User: The target is a polysaccharide deacetylase family protein from Paenibacillaceae, possibly just one domain of it, and the binder is a 64-residue minibinder.

Target: MAAAAATIYNEVKTEEKLLAFTFDDGPNPEWTPQFLEQFKAYGGKATFYVHGTNMEKYPDIARRIVEEGHELGNHSYSHPHLPELDREGQAAELQRAEQLITAVTGSRPKTFRPPYLAVNDELLDVAGEFGYAVIHGVNLNANDWDMPGISHIVDTTLAVMRSGSILLFHDGFGDRSQSLAAISILLEKAAAQGYRFVTVSELLGLQSKQ

Starting binder: MKSPYEIAKEILEKLGEKFTPEFREKVKSIKNALELSKLLEKAKENGYEEAYKELLEIIKKIRI

The two are predicted to dock like this:
């Protein structure tokens, strides 16, 4: 029997003031530790969608992510545009990254963010066979990777942020100083509004009770 | 005001006749990866192979 195709999530409907902050393309030795320190200050947890290639380079940073209570999610092995690959190629990319994550955490990842957010029906079937939820997000106009200015990142995120939002940022490459500054501001503002910061898997767990 | 997604959708609906220089420039201004991925799939659904290839190159430049 074939597994059901994976579901894509941008958010989870909930009245609880919970947010899932997420960071793509890490681990990164310069930036990832700085994001981890910000979440520690709030007793909060986040989710990091990691490349397999960076997992090979920086397993100690990946271990720190897990030891501090955050989630590691699958972001493919080499960050390809997965819909270009056939089914076997898609599965190989997910499997290699999963193996590296499992070696660090002791358990399989539960969530997957496709490179470029790119999906097709075949990839959703493959992700479903792995048991993954597929994760997008709500603040897709923030474009922190492009360094559009701290105020742009903050304002576009606040404009869409609500209970159960999944928020997409990057820690993994380039100059992340604007992302880091924006996250500091967003955590402060969200905490002042009563939000707690949870992993994507914690947020998704609310849906199983409905 | 039209969102980047609404702009991309309007451009895609015109794509079947031509993939003009004007269309290329408008697509390059869309920085939302999800919006570009949706446009890519519509190009594929309509069999617009040249547009599909150009959009894919744009997408790959956004998040390298």
């Amino acid at each position: 029997m074939a597994a059901a195709a994976a579901t894509i999530y941008n958010e989870v409907k909930t009245e609880e003031k919970l947010l899932a902050f997420t960071f793509d393309d890490g681990p990164n030795p310069e930036w990832t530790p700085q994001f981890l320190e910000q979440f520690k200050a709030y007793g909060g947890k986040a989710t990091f969608y990691v490349h397999g290639t960076n997992m090979e380079k920086y397993p100690d940073i990946a271990r720190r992510i897990v030891e501090e209570g955050h989630e590691l999610g699958n972001h493919s092995y080499s960050h390809p545009h997965l819909p270009e690959l056939d089914r076997e190629g898609q599965a190989a990319e997910l499997q290699r990254a999963e193996q590296l994550i499992t070696a660090v955490t002791g358990s399989r990842p539960k969530t997957f963010r496709p490179p470029y957010l790119a999906v097709n029906d075949e990839l959703l079937d493959v992700a479903g066979e792995f048991g993954y939820a597929v994760i997008h997000g709500v603040n897709l106009n923030a474009n922190d990777w492009d360094m559009p200015g701290i105020s742009h990142i903050v304002d576009t995120t606040l404009a869409v942020m609500r209970s159960g939002s999944i928020l997409l940022f990057h820690d993994g490459f380039g100059d992340r100083s604007q992302s880091l500054a924006a996250i500091s501001i967003l955590l402060e503002k969200a905490a002042a509004q009563g939000y707690r910061f949870v992993t994507v898997s914690e947020l998704l767990g609310l849906q199983s009770k409905q | 005001m039209k969102s980047p997604y609404e702009i991309a959708k309007e451009i895609l609906e015109k794509l079947g006749e031509k993939f003009t220089p004007e269309f290329r420039e408008k697509v390059k201004s869309i920085k939302n990866a999800l919006e570009l991925s949706k446009l890519l799939e519509k190009a594929k659904e309509n069999g617009y192979e040249e547009a599909y290839k150009e959009l894919l190159e744009i997408i790959k430049k956004i998040r390298i």

What is the site like?

Reply: It consists mostly of loops and short helices, mixing histidines with aromatic, aliphatic and polar side chains. All structures and binding outcomes here are computer predictions, not measurements. Each trial mutates the template, meaning the best binder so far, and is compared with it.

User: What does L40H do in the binder's third helix?

Reply: It is predicted to bind worse. Histidine is more polar than leucine, but neither this variant nor the starting binder docks reliably, so contacts offer no explanation.

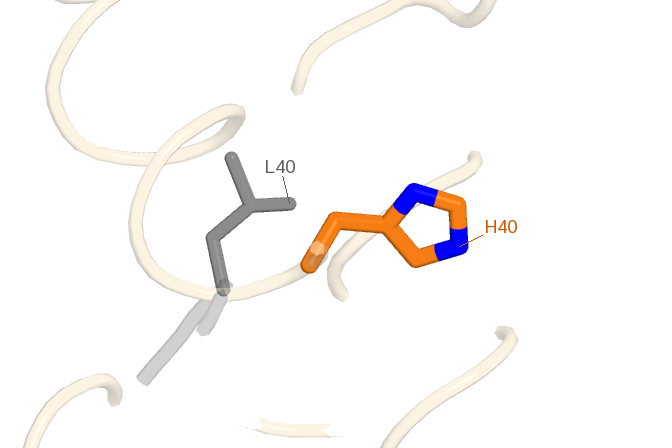
L40H with the old binder laid onto the new pose, old side chain gray and new orange; target residues, blue in these close-ups, are too distant to appear. The close-ups each come from a single predicted structure, whose polar contacts are dashed; only those that persist from model to model count as bonds in the text.

User: And L56F, in the fourth helix?

Reply: Predicted binding is worse here too. The side chain becomes larger and aromatic, and the binder's placement stays uncertain.

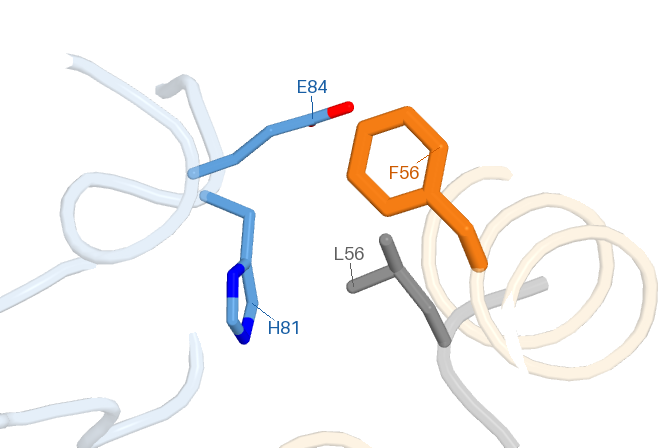
L56F with target H81 and E84.

User: What about K31Q/L34Q, in a loop and the third helix?

Reply: The pair is predicted to bind worse. Glutamines replace a positive charge and a hydrophobic side chain, with no dependable pose to show which matters.

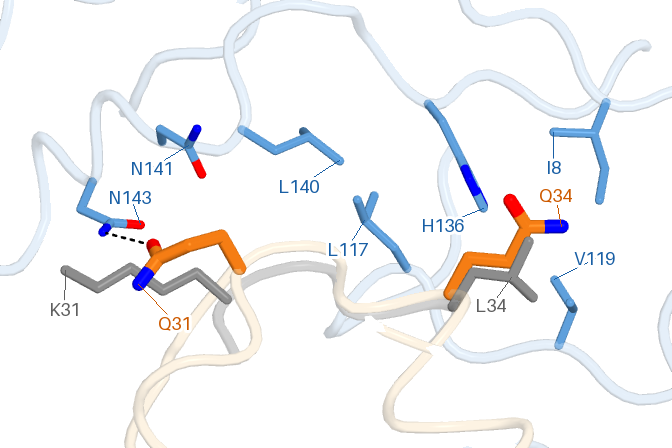
K31Q/L34Q, old binder laid onto the new pose, with target residues including L117, L140 and N141.

User: How does Y52G fare in the fourth helix?

Reply: Worse, by prediction. Swapping a ring for flexible glycine may weaken the helix, though the docking is too uncertain to say more.

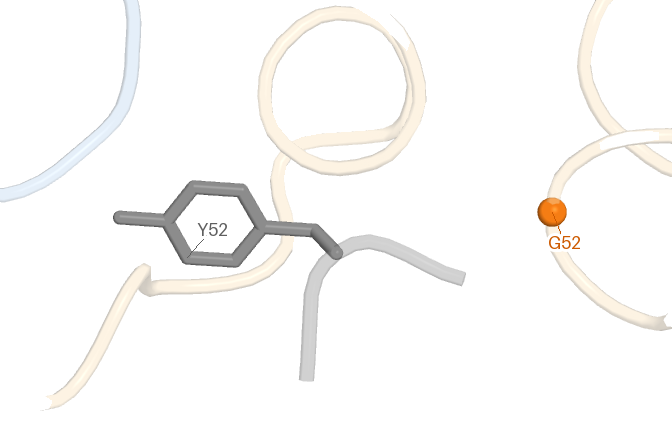
Y52G, old binder laid onto the new pose, with no target residue near enough to draw.

User: And E41I/L56D, across the third and fourth helices?

Reply: This is also predicted to bind worse. One position loses an acid and the other gains one, again without a trustworthy pose. The starting binder remains the template.

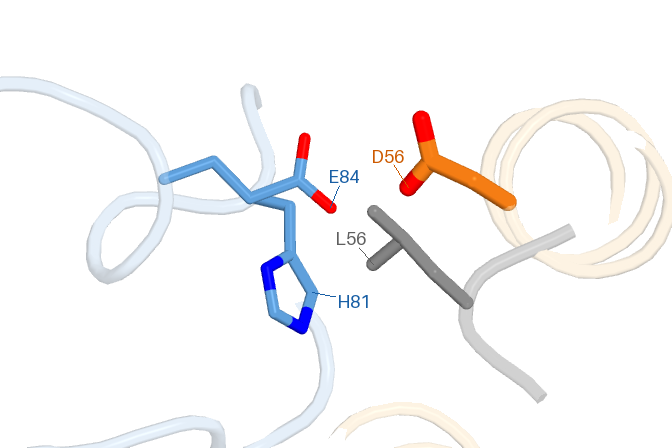
L56D with target H81 and E84.

User: What happens with A33V, in the third helix?

Reply: It is predicted to bind better and becomes the template. A credible pose now appears, with V33 against target Y116 and L117. Valine's two extra methyl groups probably fill space on this hydrophobic patch that alanine leaves empty.

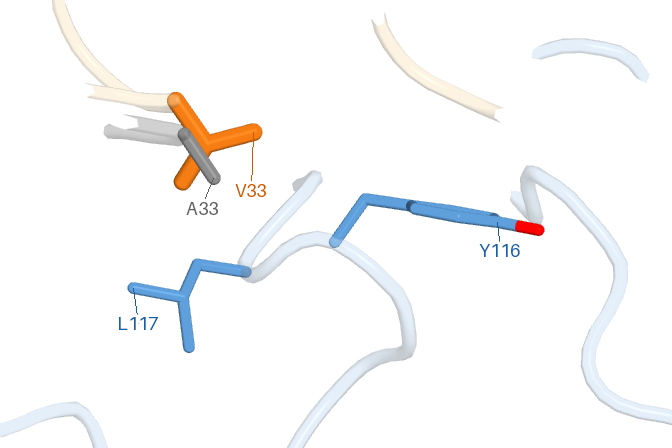
A33V with target Y116 and L117.

User: What about L40T/L56Q?

Reply: Predicted binding gets much worse. In the template, L40 grazes target H81, while L56 rests against H81 and E84. With both made polar, the pose becomes unreliable. Lost hydrophobic cover for H81 is a plausible cause, but the two mutations cannot be separated.

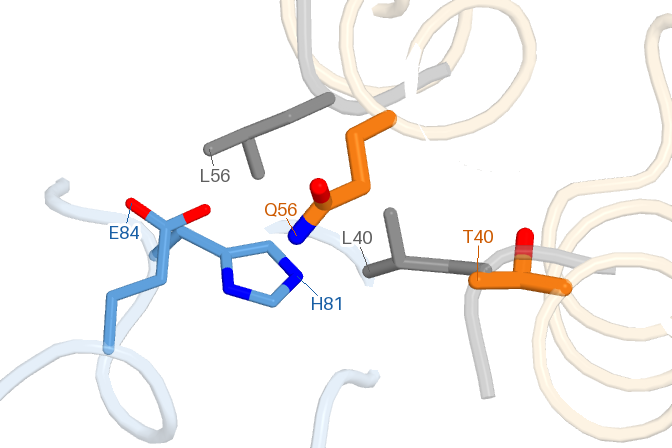
L40T/L56Q with target H81 and E84.

User: And I64V, at the binder's C-terminus?

Reply: The prediction is essentially unchanged, so the template keeps isoleucine. Valine is one carbon smaller, and neither residue holds a lasting contact with the target here.

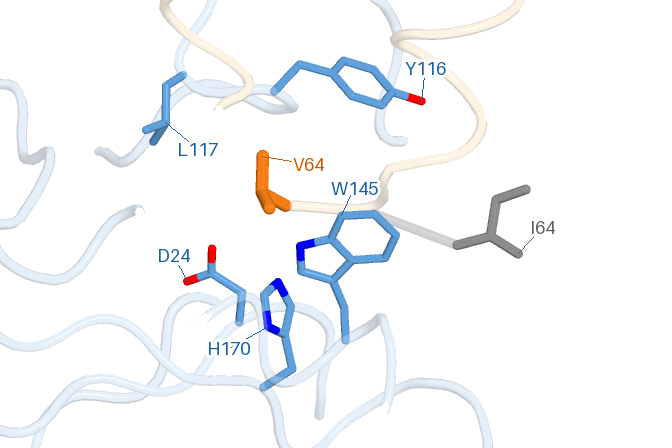
I64V, old binder laid onto the new pose, with target residues including Y116, W145 and H170.

User: What does reversing a charge with E41K do?

Reply: It is predicted to bind about equally well and is not kept. Neither side chain consistently reaches the target, which may be why the charge matters little.

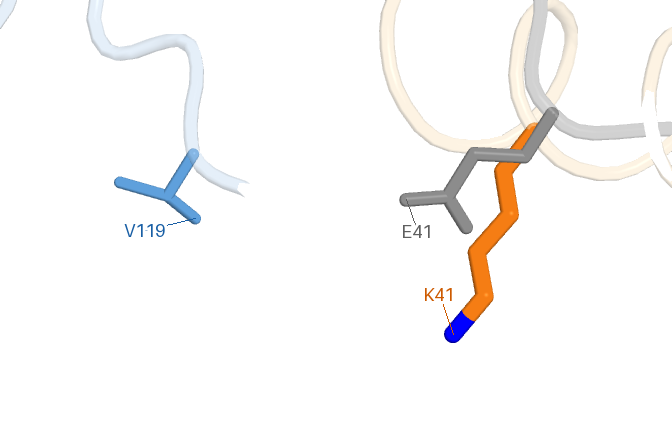
E41K with target V119.

User: How about R63P, in the C-terminal tail?

Reply: This one is predicted to bind better and joins the template. R63 only brushes target D25, H79, Y116, W145, H170 and F173, whereas P63 sits against W145 and F173. The backbone of binder K60 also gains a hydrogen bond to target Y116. Proline's compact ring likely suits the aromatic surfaces and steadies the tail.

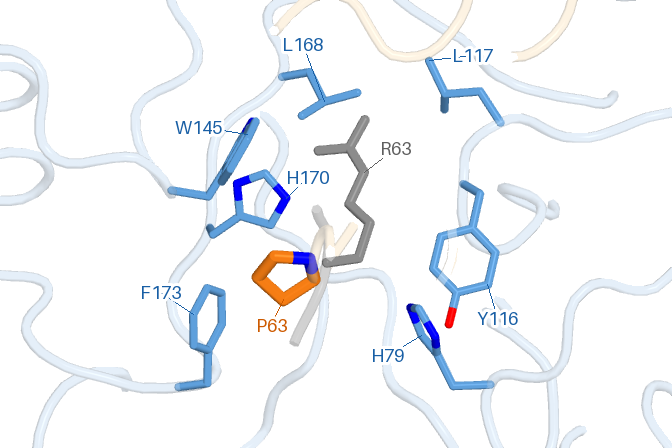
R63P with target residues including Y116, W145 and F173.

User: And K60N/P63Y?

Reply: It is predicted to bind far worse, and no reliable pose remains. Besides its backbone bond, K60 lies against target H81 and Y116 and forms a salt bridge with E84, which short, neutral asparagine cannot make. Tyrosine may also be too bulky for P63's place by W145 and F173. Either could be responsible.

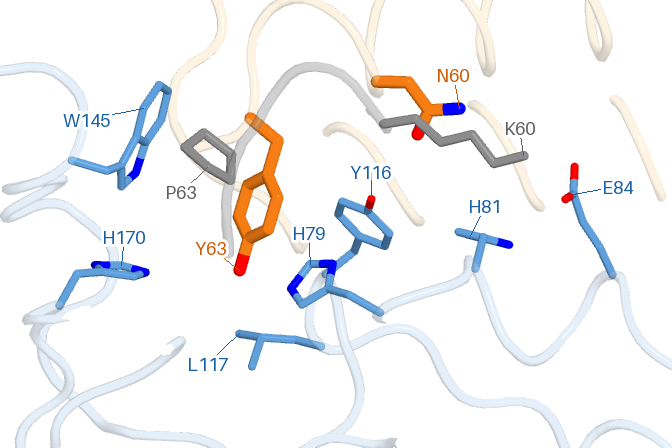
K60N/P63Y laid onto the template's pose, with target residues including H81, E84 and W145.

User: What does V33Y do?

Reply: Predicted binding is much worse. Y33 meets target W145 instead of valine's partners, Y116 and L117. Meanwhile binder P63 leaves W145, and K60 loses its backbone bond to Y116. The large ring seems to displace the binder's C-terminal end.

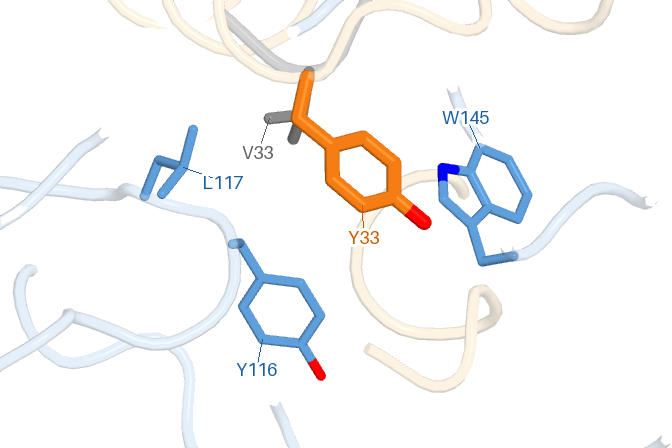
V33Y with target Y116, L117 and W145.

User: And E41V?

Reply: It is predicted to bind worse. Neither residue steadily touches the target, yet binder L34 loses target L117 and K60 loses its bond to Y116, while binder N32 gains contact with target L140. The effect looks indirect, perhaps because branched valine suits a helix less than glutamate or lysine does.

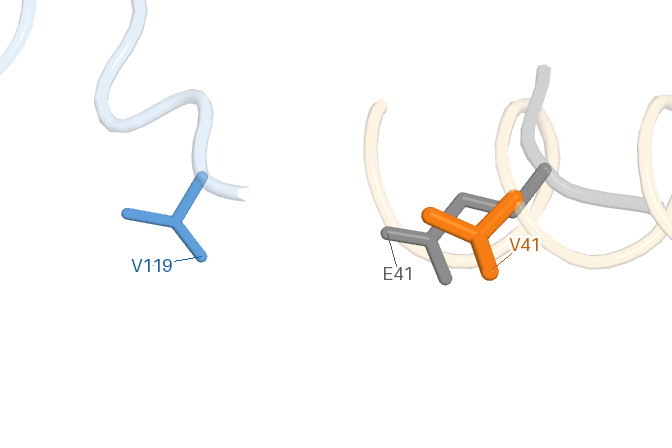
E41V with target V119.

User: What about L56F/K60P, both in the fourth helix?

Reply: Together they are predicted to bind far worse. L56 and K60 both contact target H81 and E84 in the template, while the variant has no settled pose. Proline removes the salt bridge and may distort the helix, and phenylalanine may crowd H81, but their shares are unknown.

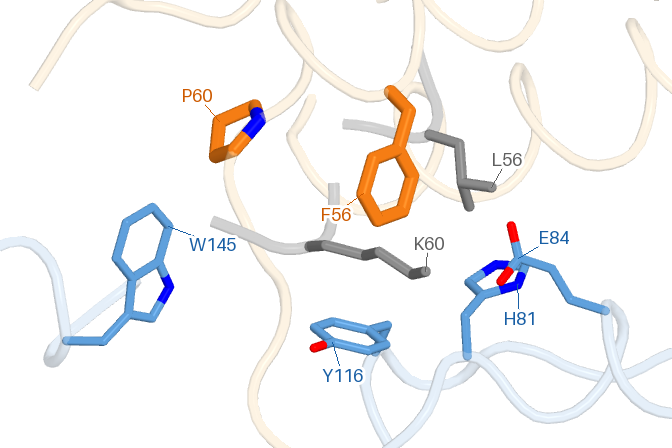
L56F/K60P laid onto the template's pose, with target H81, E84, Y116 and W145.

User: And N32M/K60R?

Reply: Much worse predicted binding follows, with docking again uncertain. Binder N32, in the loop before the third helix, hydrogen-bonds to target N141, a role methionine fills poorly. Arginine keeps lysine's charge, but its broader tip may fit differently by H81 and E84. Neither is tested alone.

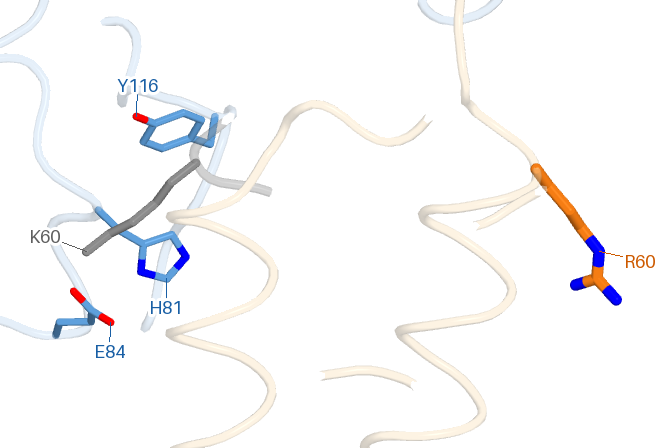
K60R laid onto the template's pose, with target H81, E84 and Y116.

User: What happens with L15Y/I64V, in the first helix and the tail?

Reply: The pair is predicted to bind far better and becomes the template. Position 15 has no persistent target contact before or after. I64, by now engaged, touches target W145 and H170, and its backbone hydrogen-bonds to H75, H79 and the backbone of Y116. V64 loses the H75 bond, keeps the rest and adds packing against Y116 and F173.

Binder M1 and P4 also reach W145, while binder K31 trades its packing on target N143 and D146, and its D146 salt bridge, for contact with N141. Valine may nestle better and tyrosine may adjust the fold. Still, I64V alone is neutral on an earlier template and L15Y is never isolated, so the credit belongs to the pair.

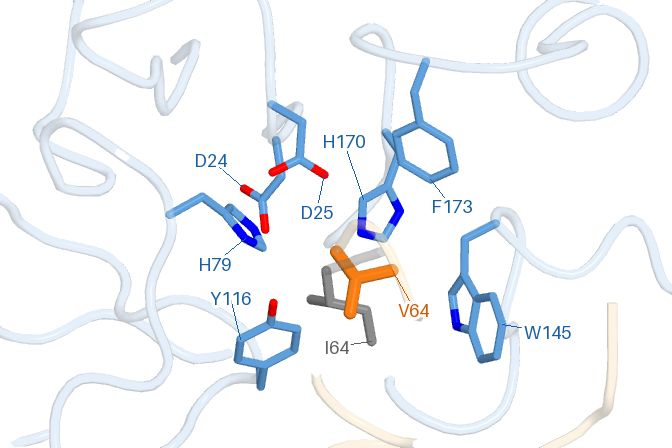
I64V with target residues including H79, Y116, W145, H170 and F173.

User: And reverting with V33A?

Reply: It is predicted to bind much worse, so valine stays. V33 presses against target Y116 and W145 in this template, while alanine only skims Y116 and N143. Taken with V33Y, this suggests a space too large for alanine and too small for tyrosine.

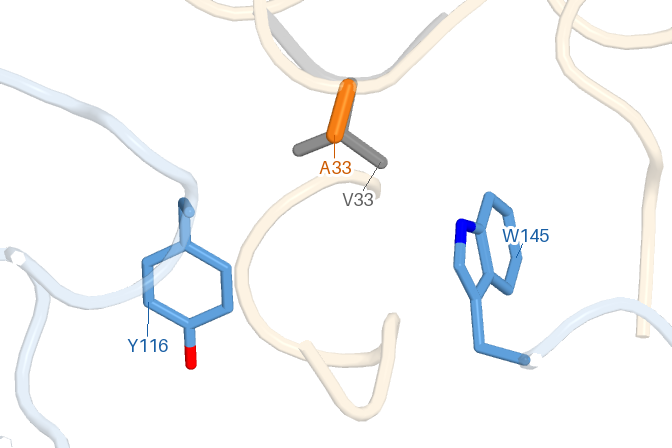
V33A with target Y116 and W145.

User: Which design is best overall?

Reply: It is L15Y/A33V/R63P/I64V, which has a confidently modelled interface and is predicted to bind far better than the starting binder.

Its sequence: MKSPYEIAKEILEKYGEKFTPEFREKVKSIKNVLELSKLLEKAKENGYEEAYKELLEIIKKIPV

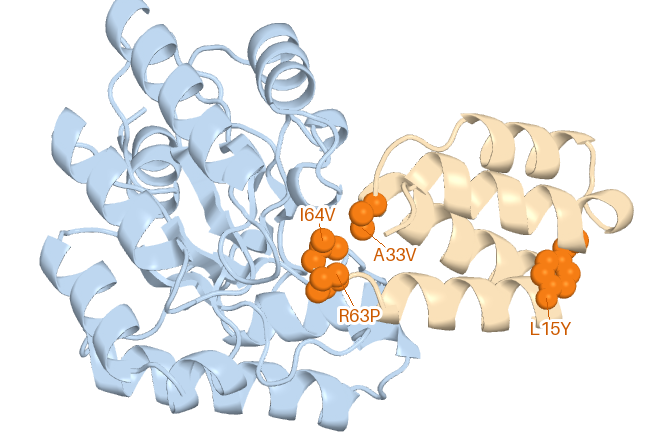
The final complex, target pale blue and binder pale orange, with side chains that differ from the start as orange spheres.

User: What does this target want from a binder?

Reply: The predictions favor compact hydrophobic side chains against the target's aromatics: valine at binder position 33 for Y116 and W145, and proline at 63 for F173. V64, favored in company with Y15, touches all three and H170, while its backbone bonds to H79 and Y116. Binder M1, P4 and I62 add cover for W145, and I59 for Y116.

Around target H81, the predictions favor keeping leucines at 40 and 56 and lysine at 60, which pairs with E84, though that evidence comes mostly from double mutations. On another flank, binder L34 supplies hydrophobic contact with target L117, H136 and L140. Hydrogen bonds run from binder N32 to target N141, from K31's backbone to N143, and from S37 to Y116's backbone.

The predictions argue against alanine or tyrosine at 33, a long arginine at 63, polar replacements for the leucines by H81, and valine at 41, even though that position sits outside the interface.